The target is catalase from the Terrabacteria group, possibly a single domain of it: MDFWGHLKTVNHHRALVRKYCFRLGLYWQGLTHDLSKYSPVEFWAGVKYFQGDHSPNDAQRKARGYSASWMHHKGRNRHHFEFWTDYGPEGIQGVEMPAKYVAEMFCDRLAASKVYRGADFDPGDPYKFFLRGRDKRLLLHPATSALLETILVKLRDEGEDAAFDYIRREVLKKKA

We start from this 66-residue minibinder: QYAREMRKMFNAPEAKAAVIEYMRAARRYGNLEEFKQFLLNSKEFQEAFGYSESELRRLVREFEEQ

Co-folded model of the target and the binder:
């Protein structure tokens, strides 16, 4: 249980995502990113299950069989692919994320990697994390997965400047 | 919705400091002109930070003169 540790972690993460989103011209998305983390359901779960080095949602899930915090979060945040699900002919299926939310998801994953890796951060780390969980993301639409993978590979191989330029010009179609 | 929640986070000096910092960020990475249009056209932003459109026009002008 760590009130100040959790608050500091949330604030630092949001600041990084805002910086990255501003670099992409996603101003309102950057400003509003993860505001739901300050709601009572999400914030107190984060304090109670604070780990420092991994998600408090995993700890809550282990303790209670599910994470009410995560259920609240995914239903309110369009930058998570779990928001983009709906009924299809064969049950619940993934829906393709709009490009601006794929871009925010990338910013989110990059920021998370920077926070947890610290000085050990490597441009390949976000892609390694993506690969590690690939077979568990059954509701990630293939087109969304392919786009995110393209961006993460570009980050790994060409660095942040190239990845951000690619997203701005090719994914978001912004003019110079 | 979000604007109302954000409005509670800042007093007037804090809101001004935040907007100035955001303009610096937009200039560094993007086009300040693009961000200016966002500020002037986003009712959500104006509500969140307690600014009218005319007040933002003045703040932007002052920012550019420094």
């Amino acid at each position: 249980m760590d009130f100040w540790g959790h608050l500091k972690t949330v604030n630092h993460h949001r600041a990084l995502v805002r910086k990255y989103c501003f670099r992409l011209g996603l101003y309102w998305q950057g400003l509003t990113h993860d505001l739901s983390k300050y709601s009572p359901v999400e914030f107190w779960a984060g304090v109670k299950y604070f780990q420092g080095d991994h998600s408090p949602n995993d700890a809550q899930r282990k303790a209670r069989g599910y994470s009410a915090s995560w259920m609240h979060h995914k239903g309110r945040n369009r930058h998570h692919f779990e928001f983009w699900t709906d009924y299809g002919p064969e049950g619940i299926q993934g829906v393709e994320m709009p490009a601006k939310y794929v871009a925010e998801m990338f910013c989110d994953r990059l920021a998370a990697s920077k926070v947890y890796r610290g000085a050990d951060f490597d441009p390949g780390d976000p892609y390694k994390f993506f690969l590690r969980g690939r077979d568990k993301r059954l509701l990630l639409h293939p087109a969304t997965s392919a786009l995110l993978e393209t961006i993460l590979v570009k980050l790994r191989d060409e660095g942040e400047d190239a990845a951000f330029d690619y997203i701005r010009r090719e994914v978001l179609k912004k003019k110079a | 919705q979000y604007a109302r929640e954000m409005r509670k986070m800042f007093n007037a000096p804090e809101a001004k400091a935040a907007v100035i910092e955001y303009m610096r960020a937009a200039r560094r990475y993007g086009n300040l002109e693009e961000f200016k249009q966002f500020l002037l056209n986003s009712k959500e932003f104006q509500e969140a930070f307690g600014y009218s459109e005319s007040e933002l026009r003045r703040l932007v002008r002052e920012f550019e003169e420094q």

Every structure here comes from a model, and every effect on binding is predicted from those structures, not measured.

## Design 1: Y22I/F45I

We begin with Y22I/F45I in the binder, and predicted affinity falls. Y22, on helix 2, originally rests against the target's R18, F22 and L31, and F45, on helix 4, against its W28 and L31. With the isoleucines, the binder cannot be placed reliably. Perhaps they cover less of this hydrophobic surface than the rings do.

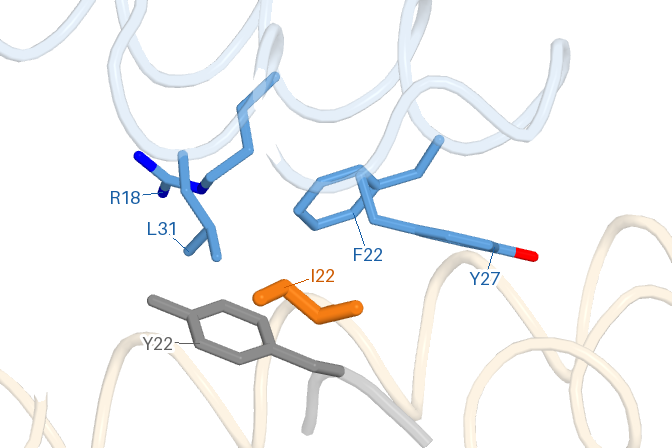
Y22I beside target R18, F22, Y27 and L31, with the old side chain gray, the new one orange and target residues blue. The close-ups each come from a single predicted structure, whose polar contacts are dashed; the text counts only contacts that most of the models share.

## Design 2: A25E/A26T

Next, A25E/A26T on helix 2 is predicted to boost binding greatly. A25 only grazes target F22, and A26 has no consistent partner. Now E25 forms a salt bridge with target R18 and T26 leans on target F22, although binder E34 loses its salt bridge to target K174. The larger side chains plausibly reach surface that alanine cannot. We can't divide the credit, and we carry both forward.

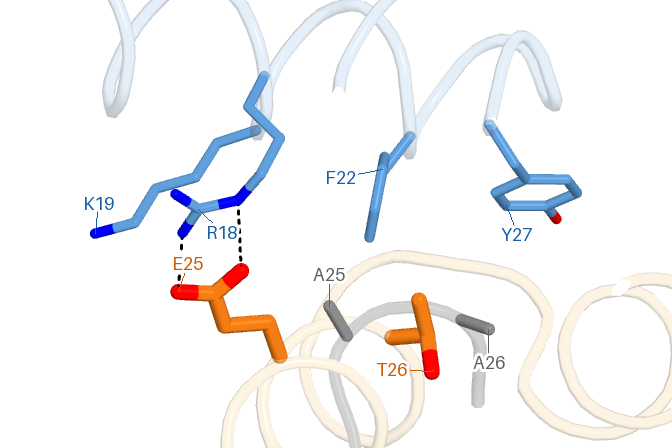
A25E/A26T with target R18, K19, F22 and Y27.

## Design 3: M9L/T26N

With M9L/T26N, predicted affinity falls sharply. In the best design so far, M9 on helix 1 meets target Y38 and T26 meets target F22. The variant has no dependable binding mode. Asparagine is more polar than threonine and leucine is shorter than methionine, so either could be responsible.

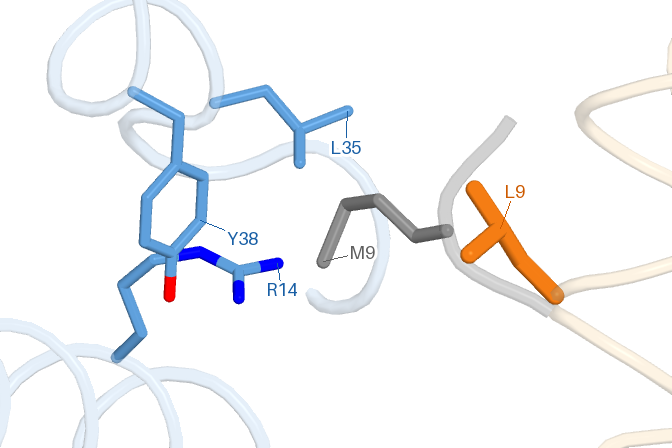
M9L overlaid on the earlier design's pose, near target R14, L35 and Y38.

## Design 4: E25L

E25L alone is predicted to be beneficial. The salt bridge to target R18 goes, and leucine settles against target K19 and F22. Nonpolar contact with the lysine's carbon chain and the aromatic ring apparently outweighs the charge pair here. This becomes the best design so far.

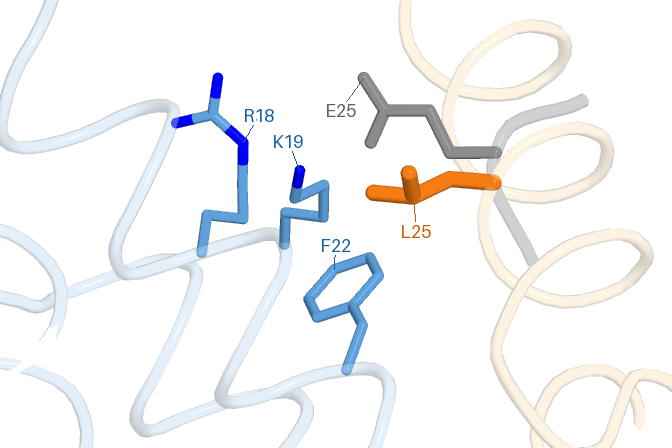
E25L with target R18, K19 and F22.

## Design 5: N31Y/F45I

N31Y/F45I underperforms badly in silico. The binder's loop residue N31 only brushes target Y27, R168 and A176, while its F45 sits against target L31. The variant's placement is too uncertain to read contacts from. Tyrosine might crowd the loop, but F45I also appears in design 1, which makes it a suspect too.

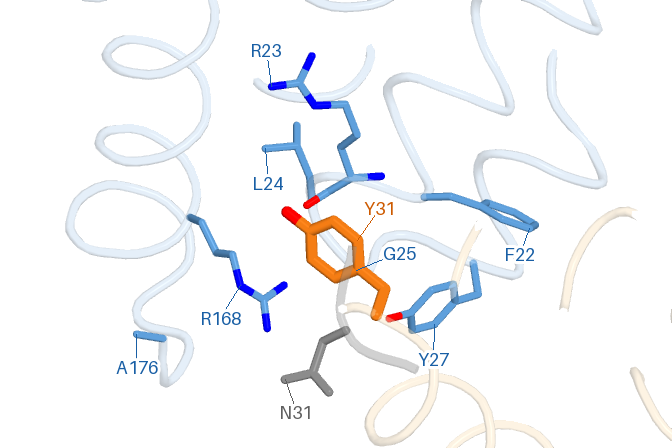
N31Y overlaid on the earlier design's pose, near target residues including Y27, R168 and A176.

## Design 6: Y29W/F35W

Enlarging two aromatics with Y29W/F35W is predicted to be strongly deleterious. Beforehand, Y29 on helix 2 contacts target K19, and F35 on helix 3 nestles against target F22 and Y27. Afterward, no convincing complex emerges. Tryptophan may be too bulky at one or both sites.

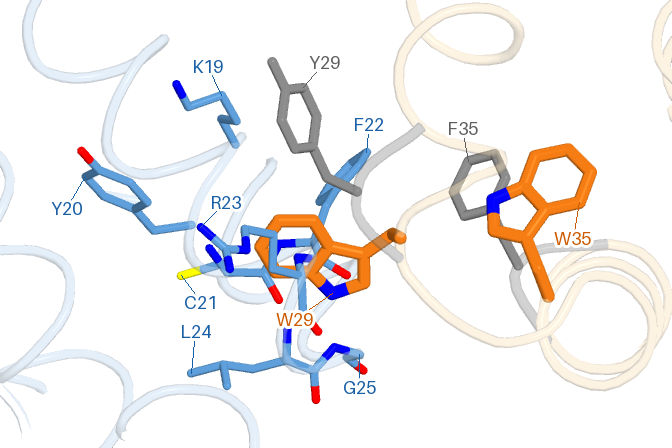
Y29W/F35W overlaid on the earlier design's pose, near target residues including K19, F22 and R23.

## Design 7: E44I/F45V

Predicted affinity decreases steeply with E44I/F45V on helix 4. I44 touches target W28, as the glutamate does. But V45 contacts W28 in place of the phenylalanine's partner, target L31, and binder M6 loses target L35. One reading is that valine is too short to reach L31, though the two mutations aren't separated.

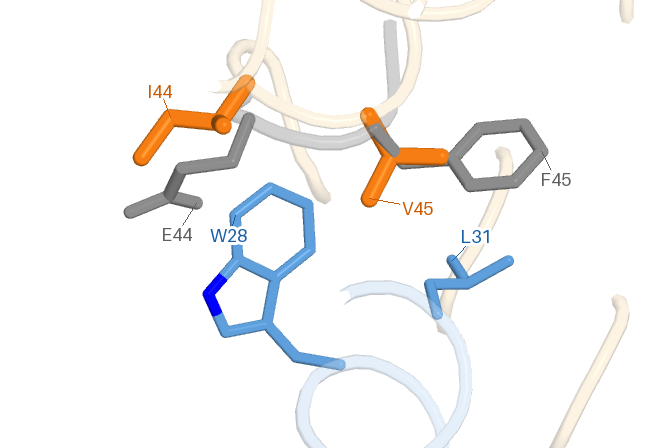
E44I/F45V with target W28 and L31.

## Design 8: T26N/F35M

T26N/F35M is predicted to diminish binding severely. Both original residues lie against target F22, with F35 also reaching target Y27, and the variant finds no trustworthy position. Changing both may undo the packing around F22. As in design 3, T26N has company, so its own effect stays unknown.

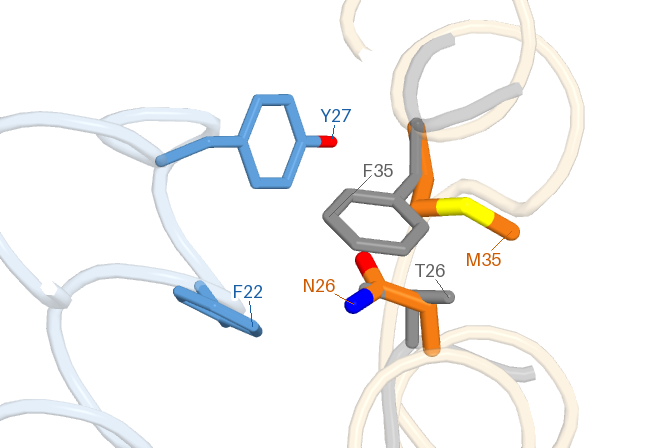
T26N/F35M overlaid on the earlier design's pose, with target F22 and Y27.

## Design 9: Y29G/E44I

Y29G/E44I also underperforms by a wide margin in silico. Y29 had target K19 as its partner and E44 had target W28, but now the binding geometry is unresolved. Glycine removes a side chain and tends to loosen helices, which could contribute, as could the loss of charge at position 44.

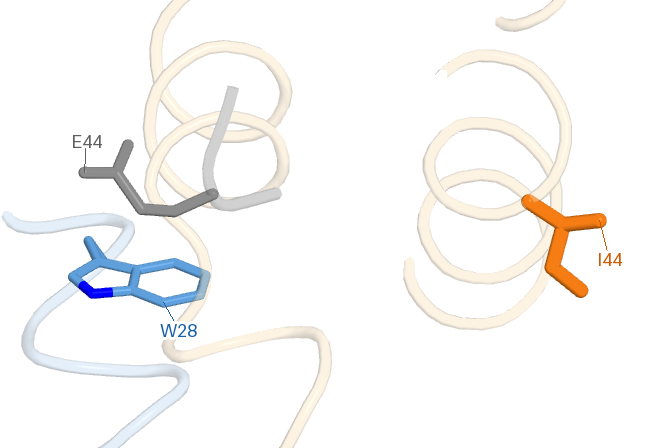
E44I overlaid on the earlier design's pose, beside target W28.

## Design 10: A3T/F45M

For A3T/F45M, predicted affinity falls a long way. A3, on helix 1, skims target W28, and F45 contacts target L31. We get no reliable arrangement for their replacements. Flexible methionine may be a poor substitute for a rigid ring, though threonine could also disturb helix 1.

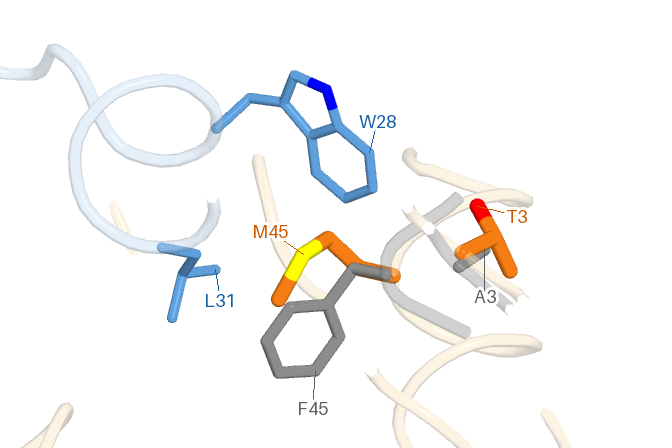
A3T/F45M with target W28 and L31.

## Design 11: Y2F

Y2F removes just a hydroxyl from helix 1 and is predicted to be deleterious. Tyrosine lies against target T32 and L35. Phenylalanine keeps both and adds target W28, so the contacts don't explain the decline.

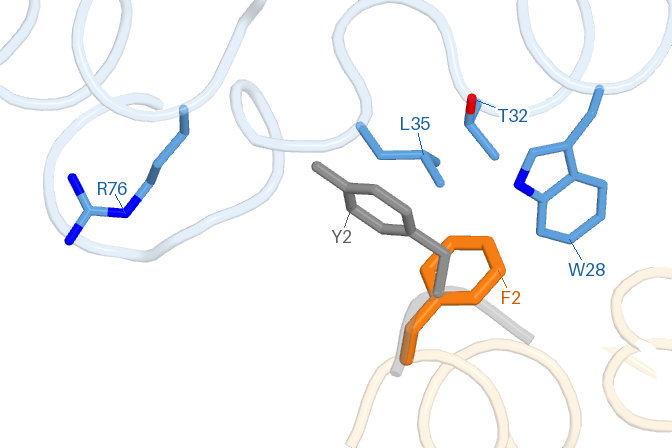
Y2F with target W28, T32, L35 and R76.

## Design 12: M6H

With M6H, predicted affinity decreases markedly. From helix 1, methionine spans target W28, L31 and L35. Histidine keeps only L35, and binder Y2 loses target T32. This suggests that the patch prefers a flexible, nonpolar chain to a polar ring.

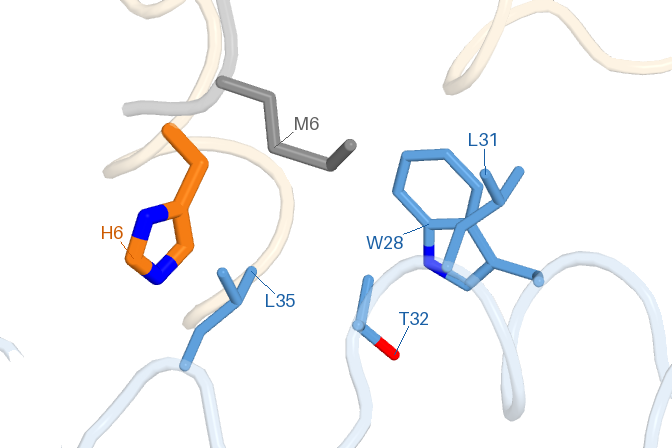
M6H with target W28, L31, T32 and L35.

## Design 13: Y2P/L25E

With Y2P/L25E, predicted affinity rises sharply, and we carry both forward. Where tyrosine presses on target T32 and L35, proline only skims them and W28. E25 gives up leucine's contact with target F22, keeps K19 and restores the salt bridge to R18. Elsewhere, binder F49 gains target L31, while binder T26 and Y29 lose target F22 and K19, respectively.

Notice that L25E undoes design 4, so this sequence differs from design 2 only by Y2P. It beats design 4, which itself beats design 2, so proline earns the credit in this background. Its effect may be indirect, perhaps by shaping the start of helix 1 and letting the binder seat differently.

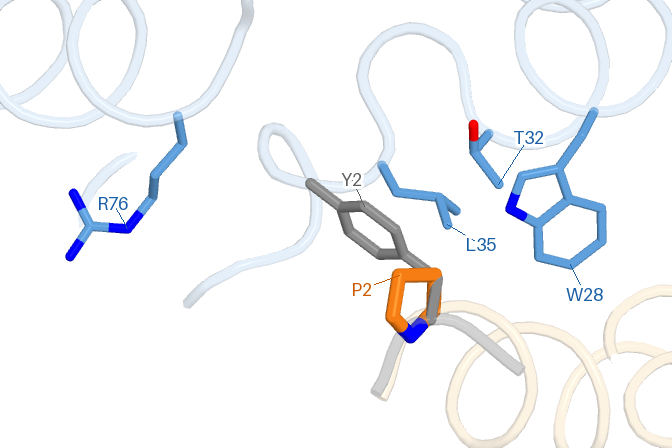
Y2P with target W28, T32, L35 and R76.

## Design 14: F45K

F45K is predicted to be highly deleterious. Lysine contacts target W28 in place of L31, and binder M6 loses W28. Binder Y29 picks up target F22, and binder N31 gains hydrogen bonds to target Y27 and the backbone of F22, but these evidently don't compensate. Here position 45 changes alone, and the result fits the earlier paired mutations: a large hydrophobic ring seems to suit target L31.

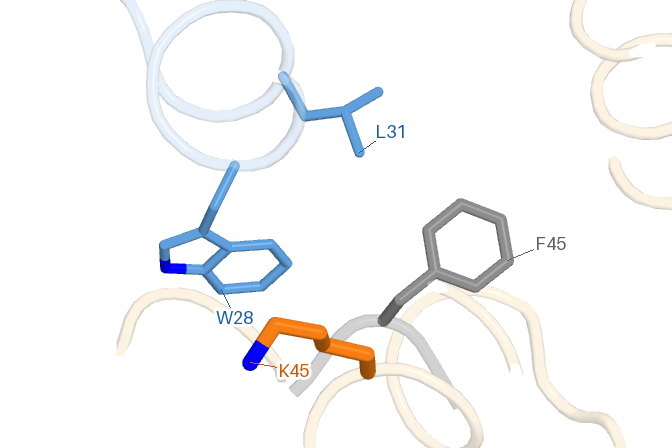
F45K with target W28 and L31.

## Design 15: P2S

P2S is predicted to diminish binding. Of proline's faint contacts, serine retains only target L35. More telling, binder A3 and M6 lose target W28, and binder F49 loses target L31. That fits the idea that proline's rigidity helps position other residues.

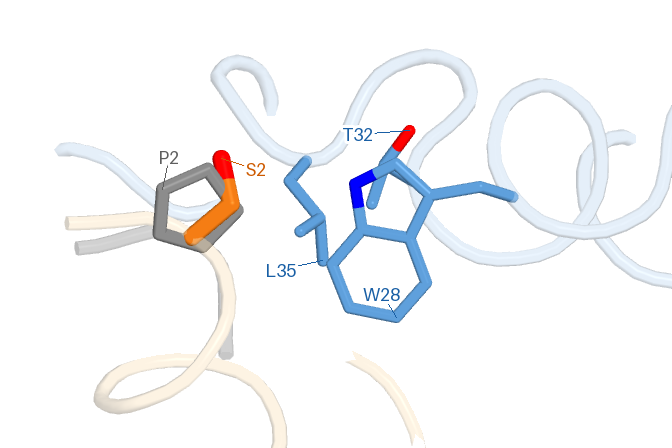
P2S with target W28, T32 and L35.

## Design 16: Y22F/F38R

Y22F/F38R heavily underperforms the best design so far in silico. Binder Y22 normally meets target R18, F22 and L31, and binder F38, on helix 3, meets target Y27, W28 and L31. The variant cannot be positioned with confidence. A charge in that hydrophobic cluster seems the likelier problem, although the lost hydroxyl may matter too.

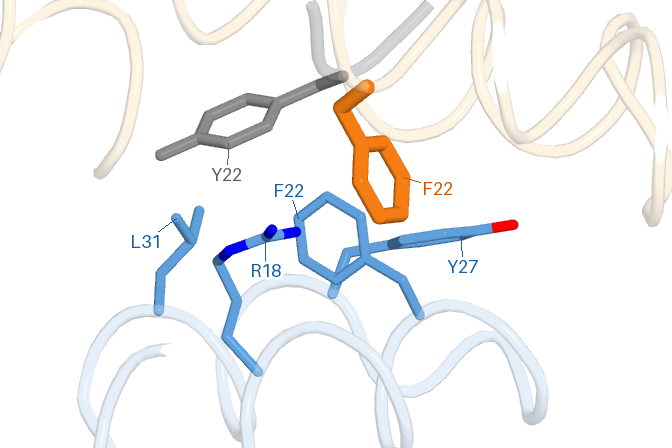
Binder Y22F overlaid on the earlier design's pose, with target R18, F22, Y27 and L31.

## Design 17: M9F/E44I

Predicted affinity falls steeply with M9F/E44I. M9 lies against target L35 and Y38, and E44 against target W28, while the variant yields no credible complex. Phenylalanine may fit poorly where methionine can bend. E44I again accompanies a large loss, but we never see it alone.

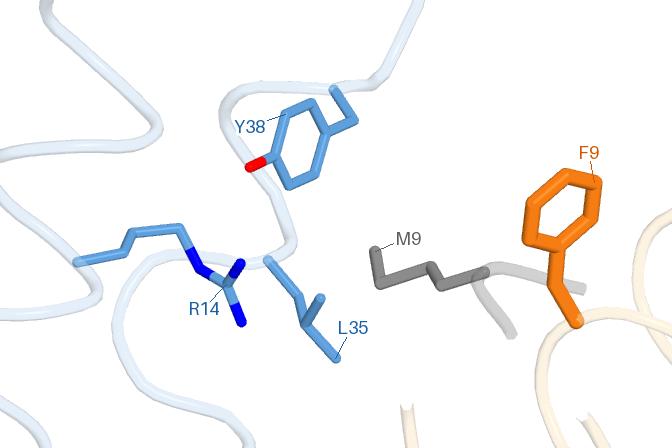
M9F overlaid on the earlier design's pose, near target R14, L35 and Y38.

## What this target wants

The best overall is design 13, which carries Y2P/A25E/A26T and far outperforms the start in silico, with a confidently modelled interface. Here is its sequence: QPAREMRKMFNAPEAKAAVIEYMRETRRYGNLEEFKQFLLNSKEFQEAFGYSESELRRLVREFEEQ

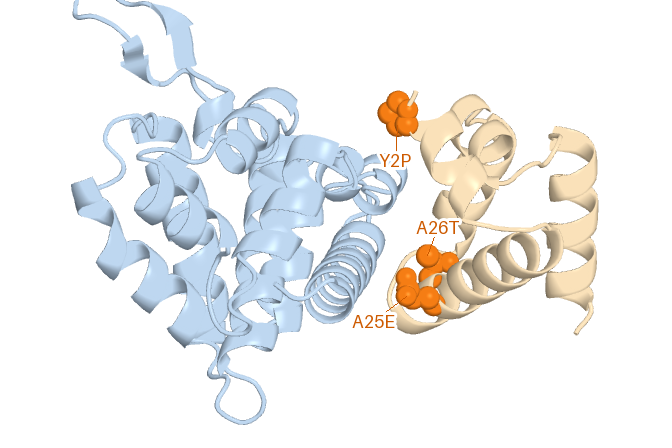
The whole final complex, with the target pale blue, the binder pale orange and the side chains of Y2P/A25E/A26T as orange spheres.

The predictions favor a hydrophobic face over the target's F22, Y27, W28, L31 and L35. The binder's aromatics Y22, F35, F38, F45 and F49 supply much of it. Its flexible M6 and M9 extend the coverage to target L35 and Y38, while its A3, E44 and A48 border target W28.

At the edges, the favored design pairs acids with the target's arginines, E25 with R18 and E34 with R168, and E34 also hydrogen-bonds to target Y27. Binder position 25 need not be charged, since leucine is preferred there when position 2 is tyrosine. Threonine at 26 is favored as part of a pair with E25, and proline is favored at position 2 despite making little contact.

The predictions argue most directly against histidine at binder position 6 and lysine at 45, both polar residues on the hydrophobic face. With less certainty, because the mutations come in pairs, they also disfavor shrinking or enlarging the central aromatics, putting a charge at binder position 38, and replacing M9, T26 or E44.